The target is a Fido domain-containing protein from Bacilli.

Target sequence: MTKFLTEKEIITLNYLVIKKYTPLEEIRVKEPGLLESAVYRPQQSVFGEGAYPSIWLKAAALYESLAKNHPFAGGNKRTSFIALYQFLWINGYQLRADEKEAEDFTVHMVKKKPPLLLEEIAEWIEKYAERRF

Starting nanobody, numbered sequentially along the chain: EVQLVESGGGVVQPGGSLRLSCAASGFTTDPDLMYWYRQAAGIERELIARIEDDGPPEYVDSVKGRFTISRDNSENTMYLQMNSLRAEDTGLYYCAALVLEYYYYHFSNYWGQGTLVTVSS

Structure prediction before any mutation:
Amino acid sequence: MTKFLTEKEIITLNYLVIKKYTPLEEIRVKEPGLLESAVYRPQQSVFGEGAYPSIWLKAAALYESLAKNHPFAGGNKRTSFIALYQFLWINGYQLRADEKEAEDFTVHMVKKKPPLLLEEIAEWIEKYAERRF
Amino acid sequence: EVQLVESGGGVVQPGGSLRLSCAASGFTTDPDLMYWYRQAAGIERELIARIEDDGPPEYVDSVKGRFTISRDNSENTMYLQMNSLRAEDTGLYYCAALVLEYYYYHFSNYWGQGTLVTVSS
């Protein structure tokens, strides 16, 4: 059964990335509704069926929404990636993209016009995910 | 090499107490977040508690009020004080850690090997 991160866990991750890497940035939930929307997206259903049936699509939904919705005052891209990393980890996977690949893909996902399909993001995640258990 | 080693598991009667320890070694930077998970037979691992350096600890509802997580940075050790133990608390208890590495977008997670807690009447 898929395990999901809570809003509190993701707020903690935002705090940690700002504290560690950019300590002068403001730590604040800017848009609480957009945060809730991003966190809940992987669990959404349509007509009683899950909208994101694979773990890769669930991971992609979370990652994309946090990066693009801008729920935090700062650190949204880094938070989106550490949330992706932690989501996979609690579900038995380790994401094996190095830091350059991870940063480049996060920026690409956010900036690409027209936007990447969710399936393309999911494929990237699956490519770099390694089963731990 | 990075290691997390749990200890303090054992057999205890319902209503009893145990204190688990997680000794951390080999870290070049202290973990930013540490956790306790448990795994009962036939069930997936579940998070039960987590602690960061400066924030309040967090617990799942099933252990809130009975379990206390704490951290002693001078000893590089995390603890789980378990009180009012119940049969459903039986399982393998793992500590875990998250490290935010020097370069952003670089993170490391670690698991211990687990210590067994048996609550039997």

All complexes described here are modelled, and the binding outcomes drawn from them are predictions rather than measurements.

## Step 1: Tyr105Phe

The binder's Tyr105, in CDR3, lies against target residues Arg78, Phe81, Glu99, Ala102, Glu103 and Thr106. Replacing it with phenylalanine is predicted to weaken binding. The ring keeps the same neighbours, so the hydroxyl may contribute something these contacts do not reveal.

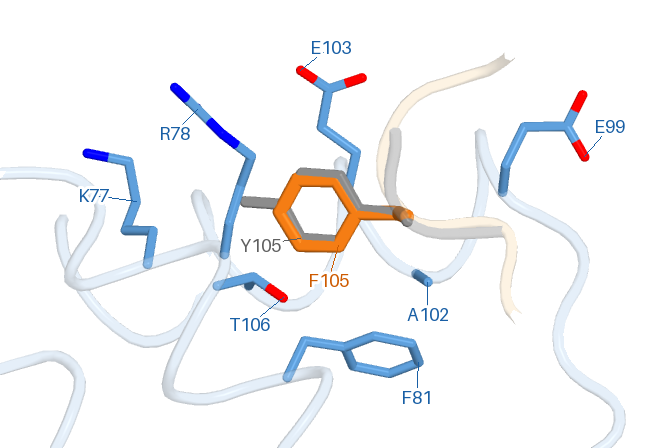
Tyr105Phe, with the old side chain gray, the new one orange, and target residues including Arg78, Phe81 and Glu103 blue. Each close-up shows one of several predicted models, with close polar atoms joined by dashes; the description keeps to bonds found in a majority of the models.

## Step 2: Glu52Ser

In CDR2, Glu52 rests against the target's Tyr15. Serine is expected to help, and this variant becomes the current lead. Ser52 makes no lasting target contact, but the binder's Leu33 now reaches target Thr12, perhaps because a smaller side chain lets the surfaces settle together.

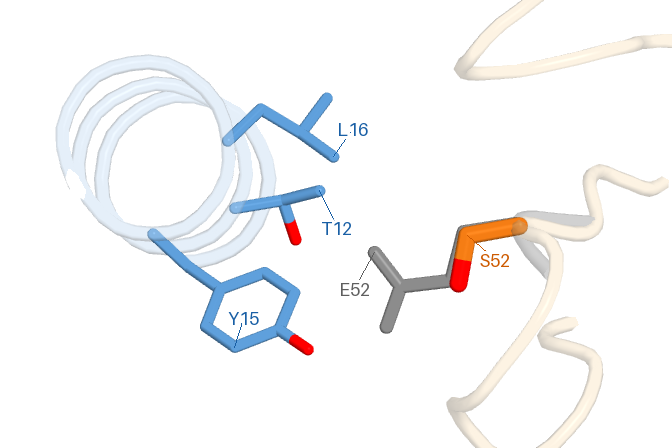
Glu52Ser near target Thr12, Tyr15 and Leu16.

## Step 3: Asp32Glu/Tyr110Trp

Asp32 in CDR1 touches target Leu16 and forms a salt bridge with Lys20, while Tyr110 in CDR3 grazes target Trp89. The double variant is expected to be a much weaker binder than the current lead. It yields no reliable complex, leaving unclear whether the longer acid or the larger ring is responsible.

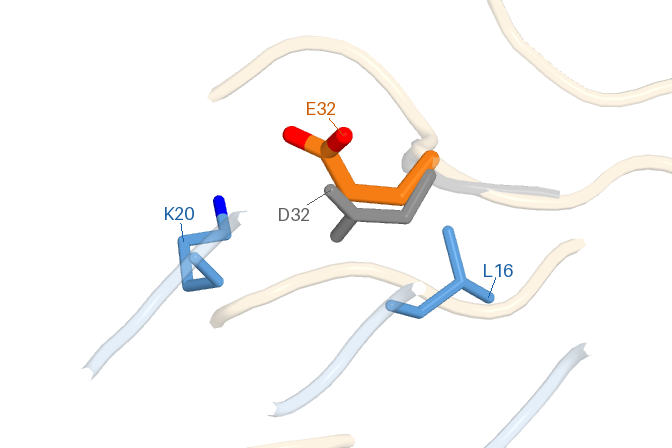
Asp32Glu, overlaid on the earlier pose, beside target Leu16 and Lys20.

## Step 4: Asn109Gln

Asn109 in CDR3 hydrogen-bonds to the target's Gln86 and contacts its Tyr85 and Trp89. Lengthening it to glutamine is predicted to weaken binding sharply. Those interactions survive, but the binder's Leu98 loses contact with Gln86, suggesting that the extra methylene disturbs nearby packing.

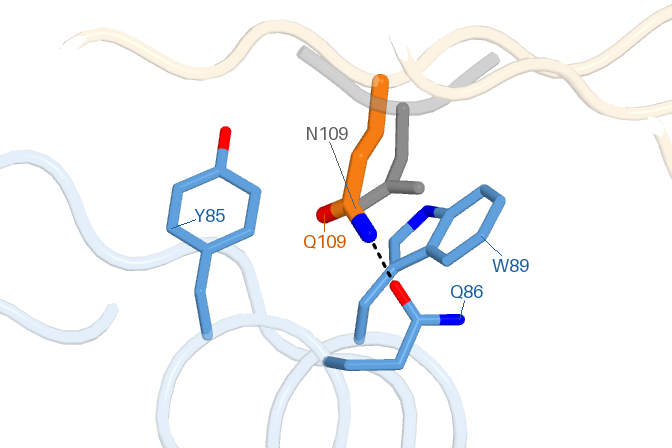
Asn109Gln with target Tyr85, Gln86 and Trp89.

## Step 5: Tyr105Glu/Ser108Lys

This step puts charges into CDR3 at Tyr105, with its broad helical contacts, and Ser108, which brushes target Tyr85. The pair is expected to hurt considerably. Glu105 forms a salt bridge with target Arg78 but sits near the like-charged Glu99, while Lys108 stays peripheral. Lost ring packing and repulsion plausibly outweigh the bridge, although neither substitution is tested alone.

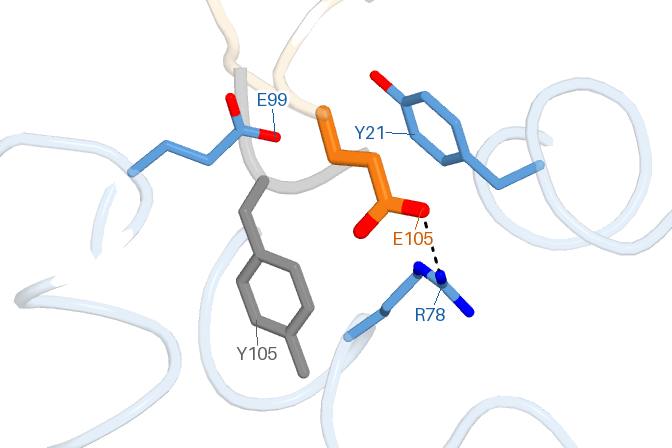
Tyr105Glu near target Tyr21, Arg78 and Glu99, with the old binder overlaid on the new pose.

## Step 6: Glu101Ser/Asn109Arg

Within CDR3, the backbone of Glu101 hydrogen-bonds to target Tyr21, and Asn109 bonds to target Gln86. Changing both is predicted to weaken binding greatly. No dependable pose emerges; arginine may be too long for position 109, but its effect cannot be separated from that of serine.

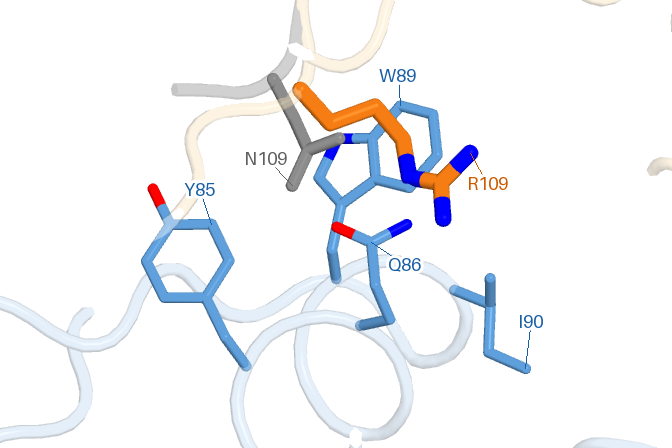
Asn109Arg, placed on the earlier pose, with target Tyr85, Gln86 and Trp89.

## Step 7: Leu100Trp

Leu100 in CDR3 nestles among target Leu16, Val17, Lys20, Tyr21 and Ile82, with a backbone hydrogen bond to Lys20. Tryptophan is expected to hurt badly. It retains only the packing against Lys20 and Tyr21, and binder positions 100 and 101 both lose their backbone bonds. The indole is probably too bulky for this site.

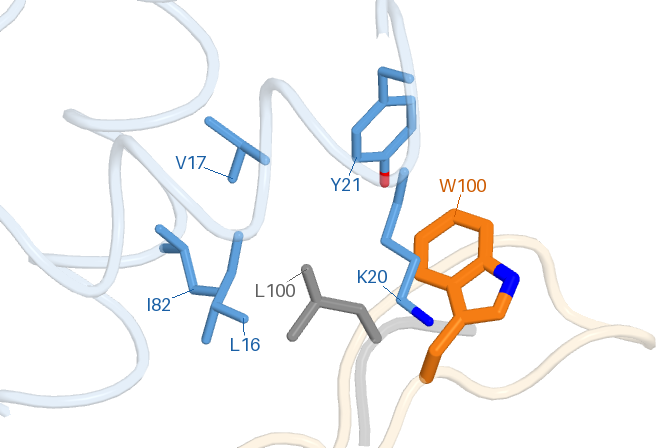
Leu100Trp among target Leu16, Val17, Lys20, Tyr21 and Ile82.

## Step 8: Phe107Tyr

Phe107 in CDR3 contacts target Tyr21, Phe81, Ile82 and Tyr85, and its backbone bonds to Tyr85. Adding a hydroxyl leaves predicted binding about the same, so the current lead stands. Tyr107 keeps all but the Tyr21 contact, suggesting that either ring fits.

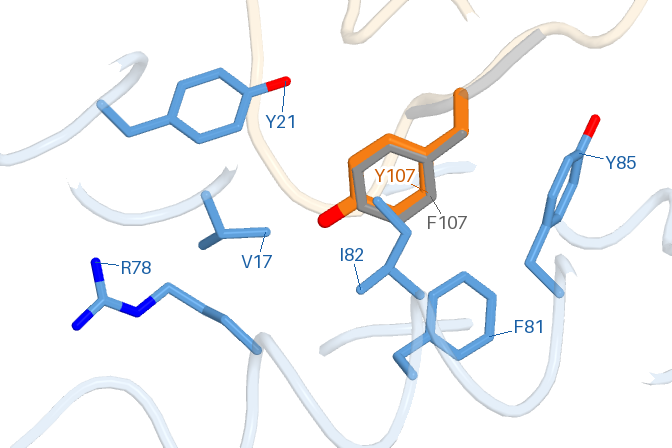
Phe107Tyr with target Tyr21, Phe81, Ile82 and Tyr85.

## Step 9: Asp54Met/Tyr104Lys

Asp54 in CDR2 hydrogen-bonds to target Tyr15 and forms a salt bridge with Lys19; Tyr104 in CDR3 leans on target Tyr21 and Arg78. Together the substitutions are predicted to strengthen binding, and both are carried forward. Met54 covers target Thr12 and Tyr15, the binder's Asp53 takes over the hydrogen bond, and Lys104 keeps the tyrosine's partners. The gain could come from either loop.

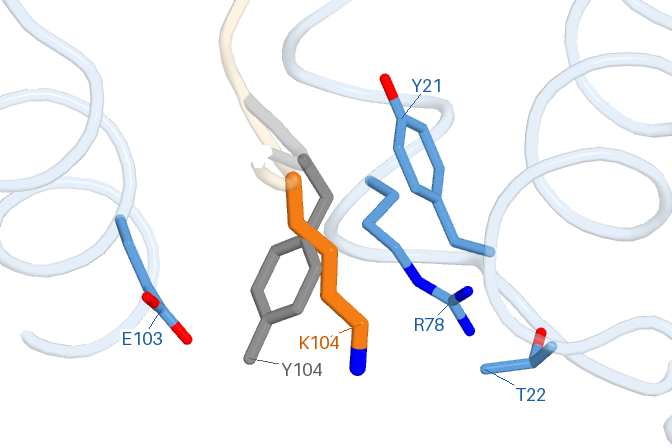
Tyr104Lys near target Tyr21, Arg78 and Glu103.

## Step 10: Tyr35Phe/Leu98Val

Tyr35 in CDR1 hydrogen-bonds to target Gln86, which Leu98 in CDR3 also touches. Trimming both is expected to give a far weaker binder. The variant cannot be placed reliably, but losing the hydroxyl and shortening the leucine may leave Gln86 poorly engaged.

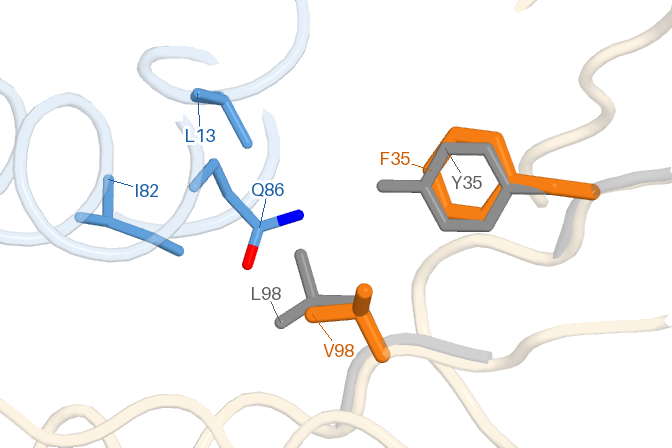
Tyr35Phe/Leu98Val, overlaid on the earlier pose, with target Leu13, Ile82 and Gln86.

## Step 11: Tyr105Asn

In the current lead, Tyr105 spans the target helices bearing Phe81 and Glu103. Asparagine is predicted to weaken binding severely. No trustworthy complex results; a small polar amide presumably cannot replace the ring's broad surface.

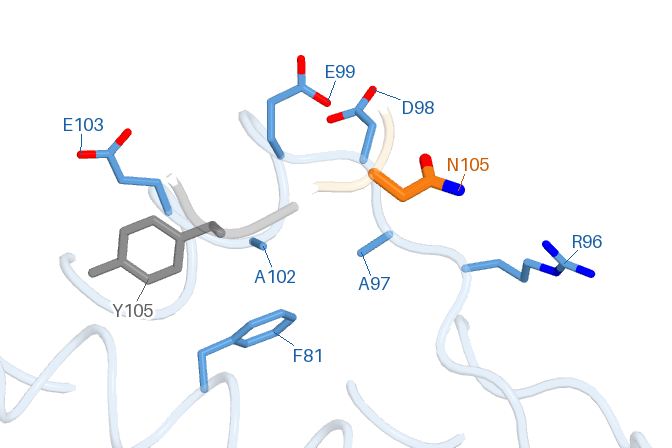
Tyr105Asn, placed on the earlier pose, near target Phe81, Glu99, Ala102 and Glu103.

## Step 12: Arg50Tyr

Arg50 in CDR2 lies against target Glu9. Tyrosine is expected to help and joins the current lead. It touches the same residue, so the contacts do not explain the gain.

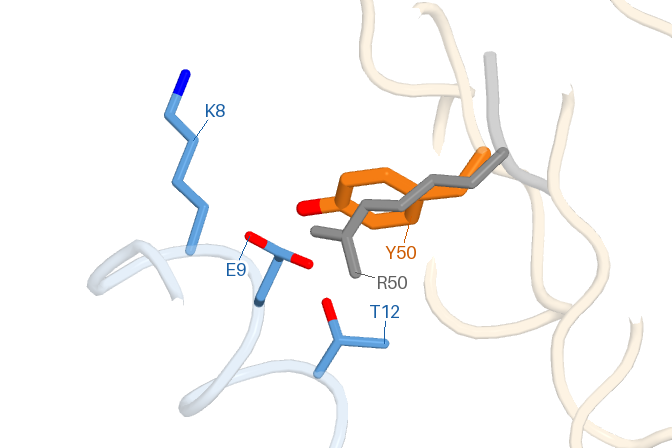
Arg50Tyr beside target Lys8, Glu9 and Thr12.

## Step 13: Tyr102Met/Asn109Leu

In CDR3, Tyr102 only skims target Tyr21, whereas Asn109 bonds to target Gln86 and touches Trp89. This pair is expected to hurt substantially. Met102 remains marginal, and Leu109 meets target Tyr85 and Trp89 without bonding to Gln86. The binder's Phe107 also loses its backbone bond. The missing amide is a likely cause, though it is not isolated.

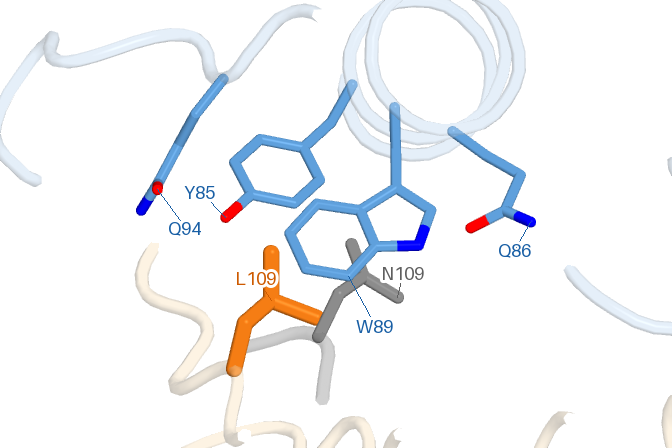
Asn109Leu with target Tyr85, Gln86 and Trp89.

## Step 14: Ala96Tyr/Glu101Ile

Ala96, at the base of CDR3, sits against target Trp89, while Glu101 makes its backbone bond to target Tyr21. The variant is expected to be a much weaker binder. Both interactions persist, but binder residues Leu33, Glu44 and Leu98 lose contacts with target Thr12, Lys3 and Gln86, respectively. Bulk at position 96 may shift the binder, although Ile101 could contribute.

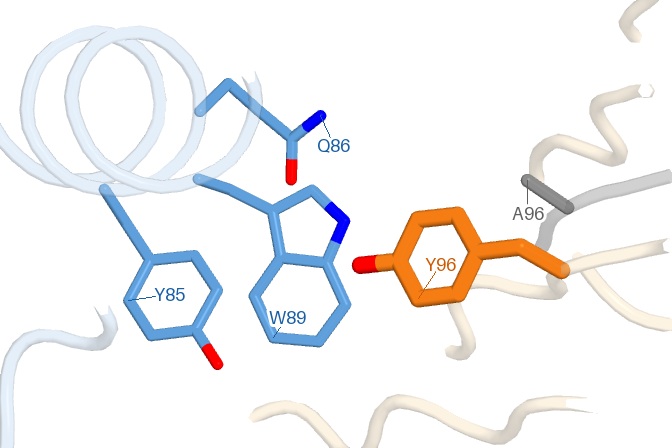
Ala96Tyr near target Tyr85, Gln86 and Trp89.

## Step 15: Tyr105Ile

A branched aliphatic side chain replaces the binder's Tyr105, whose target partners include Phe81, Ala102, Glu103 and Thr106. The substitution is predicted to weaken binding. Ile105 loses these partners and touches only target Tyr21, Arg78 and Glu99, suggesting that hydrophobicity without the ring's reach is insufficient.

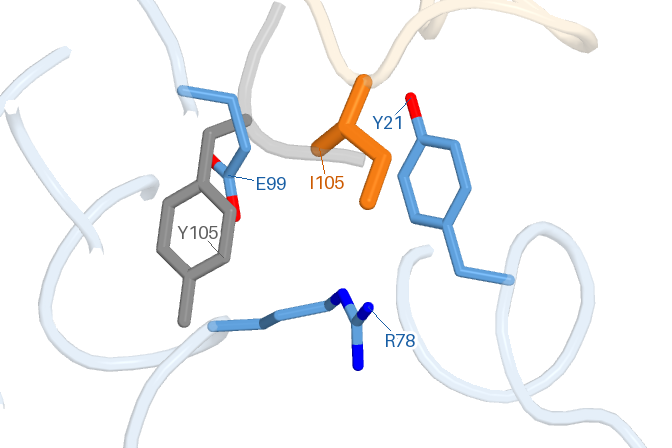
Tyr105Ile with target Tyr21, Arg78 and Glu99, the old binder overlaid on the new pose.

## Step 16: Tyr105Pro/Phe107Val

Both of these CDR3 rings contact target Phe81 and the surrounding helical surface. Removing them is expected to hurt. Pro105 touches target Tyr21, Arg78 and Glu99, while Val107 keeps target Ile82 and Tyr85 but loses the backbone bond. Neither reaches Phe81, so reduced packing is a plausible cause.

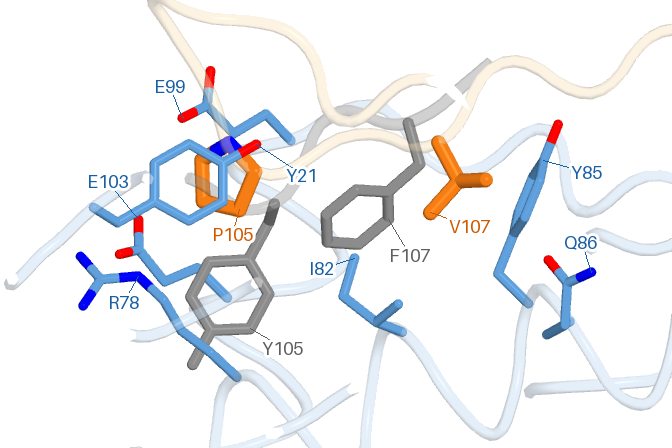
Tyr105Pro/Phe107Val among target Tyr21, Arg78, Ile82, Tyr85 and Glu99.

## Step 17: Leu98Gln/Tyr102Leu

In CDR3, Leu98 rests on target Gln86 and Tyr102 grazes target Tyr21. The combined change is predicted to weaken binding markedly. Gln98 gains a hydrogen bond to Gln86 and Leu102 reaches target Lys20, but the binder's Leu33, Tyr103 and Lys104 lose contacts. Burying a polar amide may cost more than its bond returns, though either substitution could be responsible.

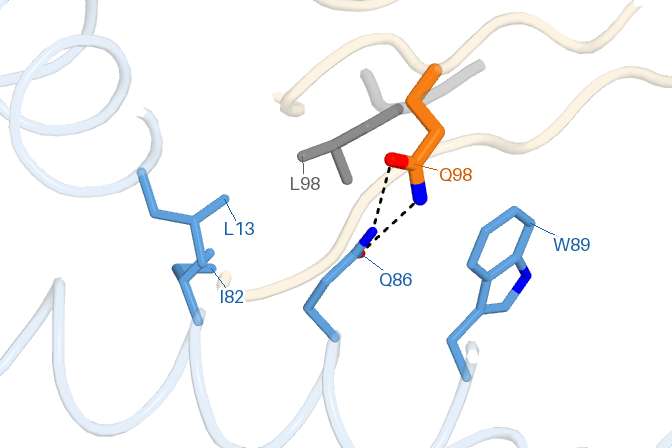
Leu98Gln with target Leu13, Ile82, Gln86 and Trp89.

## The final design and what the predictions favor

The best design carries Arg50Tyr/Glu52Ser/Asp54Met/Tyr104Lys and is expected to be a far stronger binder than the starting nanobody.

Final sequence: EVQLVESGGGVVQPGGSLRLSCAASGFTTDPDLMYWYRQAAGIERELIAYISDMGPPEYVDSVKGRFTISRDNSENTMYLQMNSLRAEDTGLYYCAALVLEYYKYHFSNYWGQGTLVTVSS

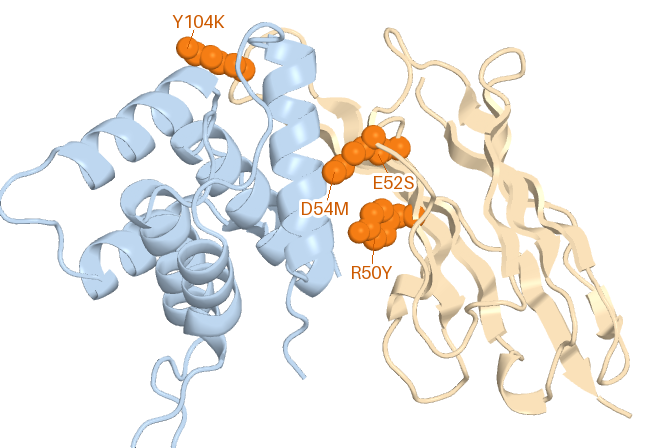
The final complex, with the target pale blue, the binder pale orange and the substituted side chains as orange spheres.

CDR3 carries most of the modelled interface. The predictions favor leucine at binder position 100, fitted among target Leu16, Val17 and Ile82; tyrosine at 105, spanning two helices; and phenylalanine or tyrosine at 107. Around target Gln86 and Trp89 they favor the short amide of Asn109 and, on the evidence of paired substitutions only, keeping the binder's Tyr35, Ala96 and Leu98. The same caveat applies to keeping Asp32 opposite target Lys20.

CDR2 is more adaptable. There the predictions favor tyrosine at 50, a small serine at 52, and methionine at 54 together with CDR3's Lys104, which forms a salt bridge with target Glu103 in the final model. They disfavor extra bulk at 100, extra length at 109 and loss of the tyrosine at 105, even when the variant makes new contacts.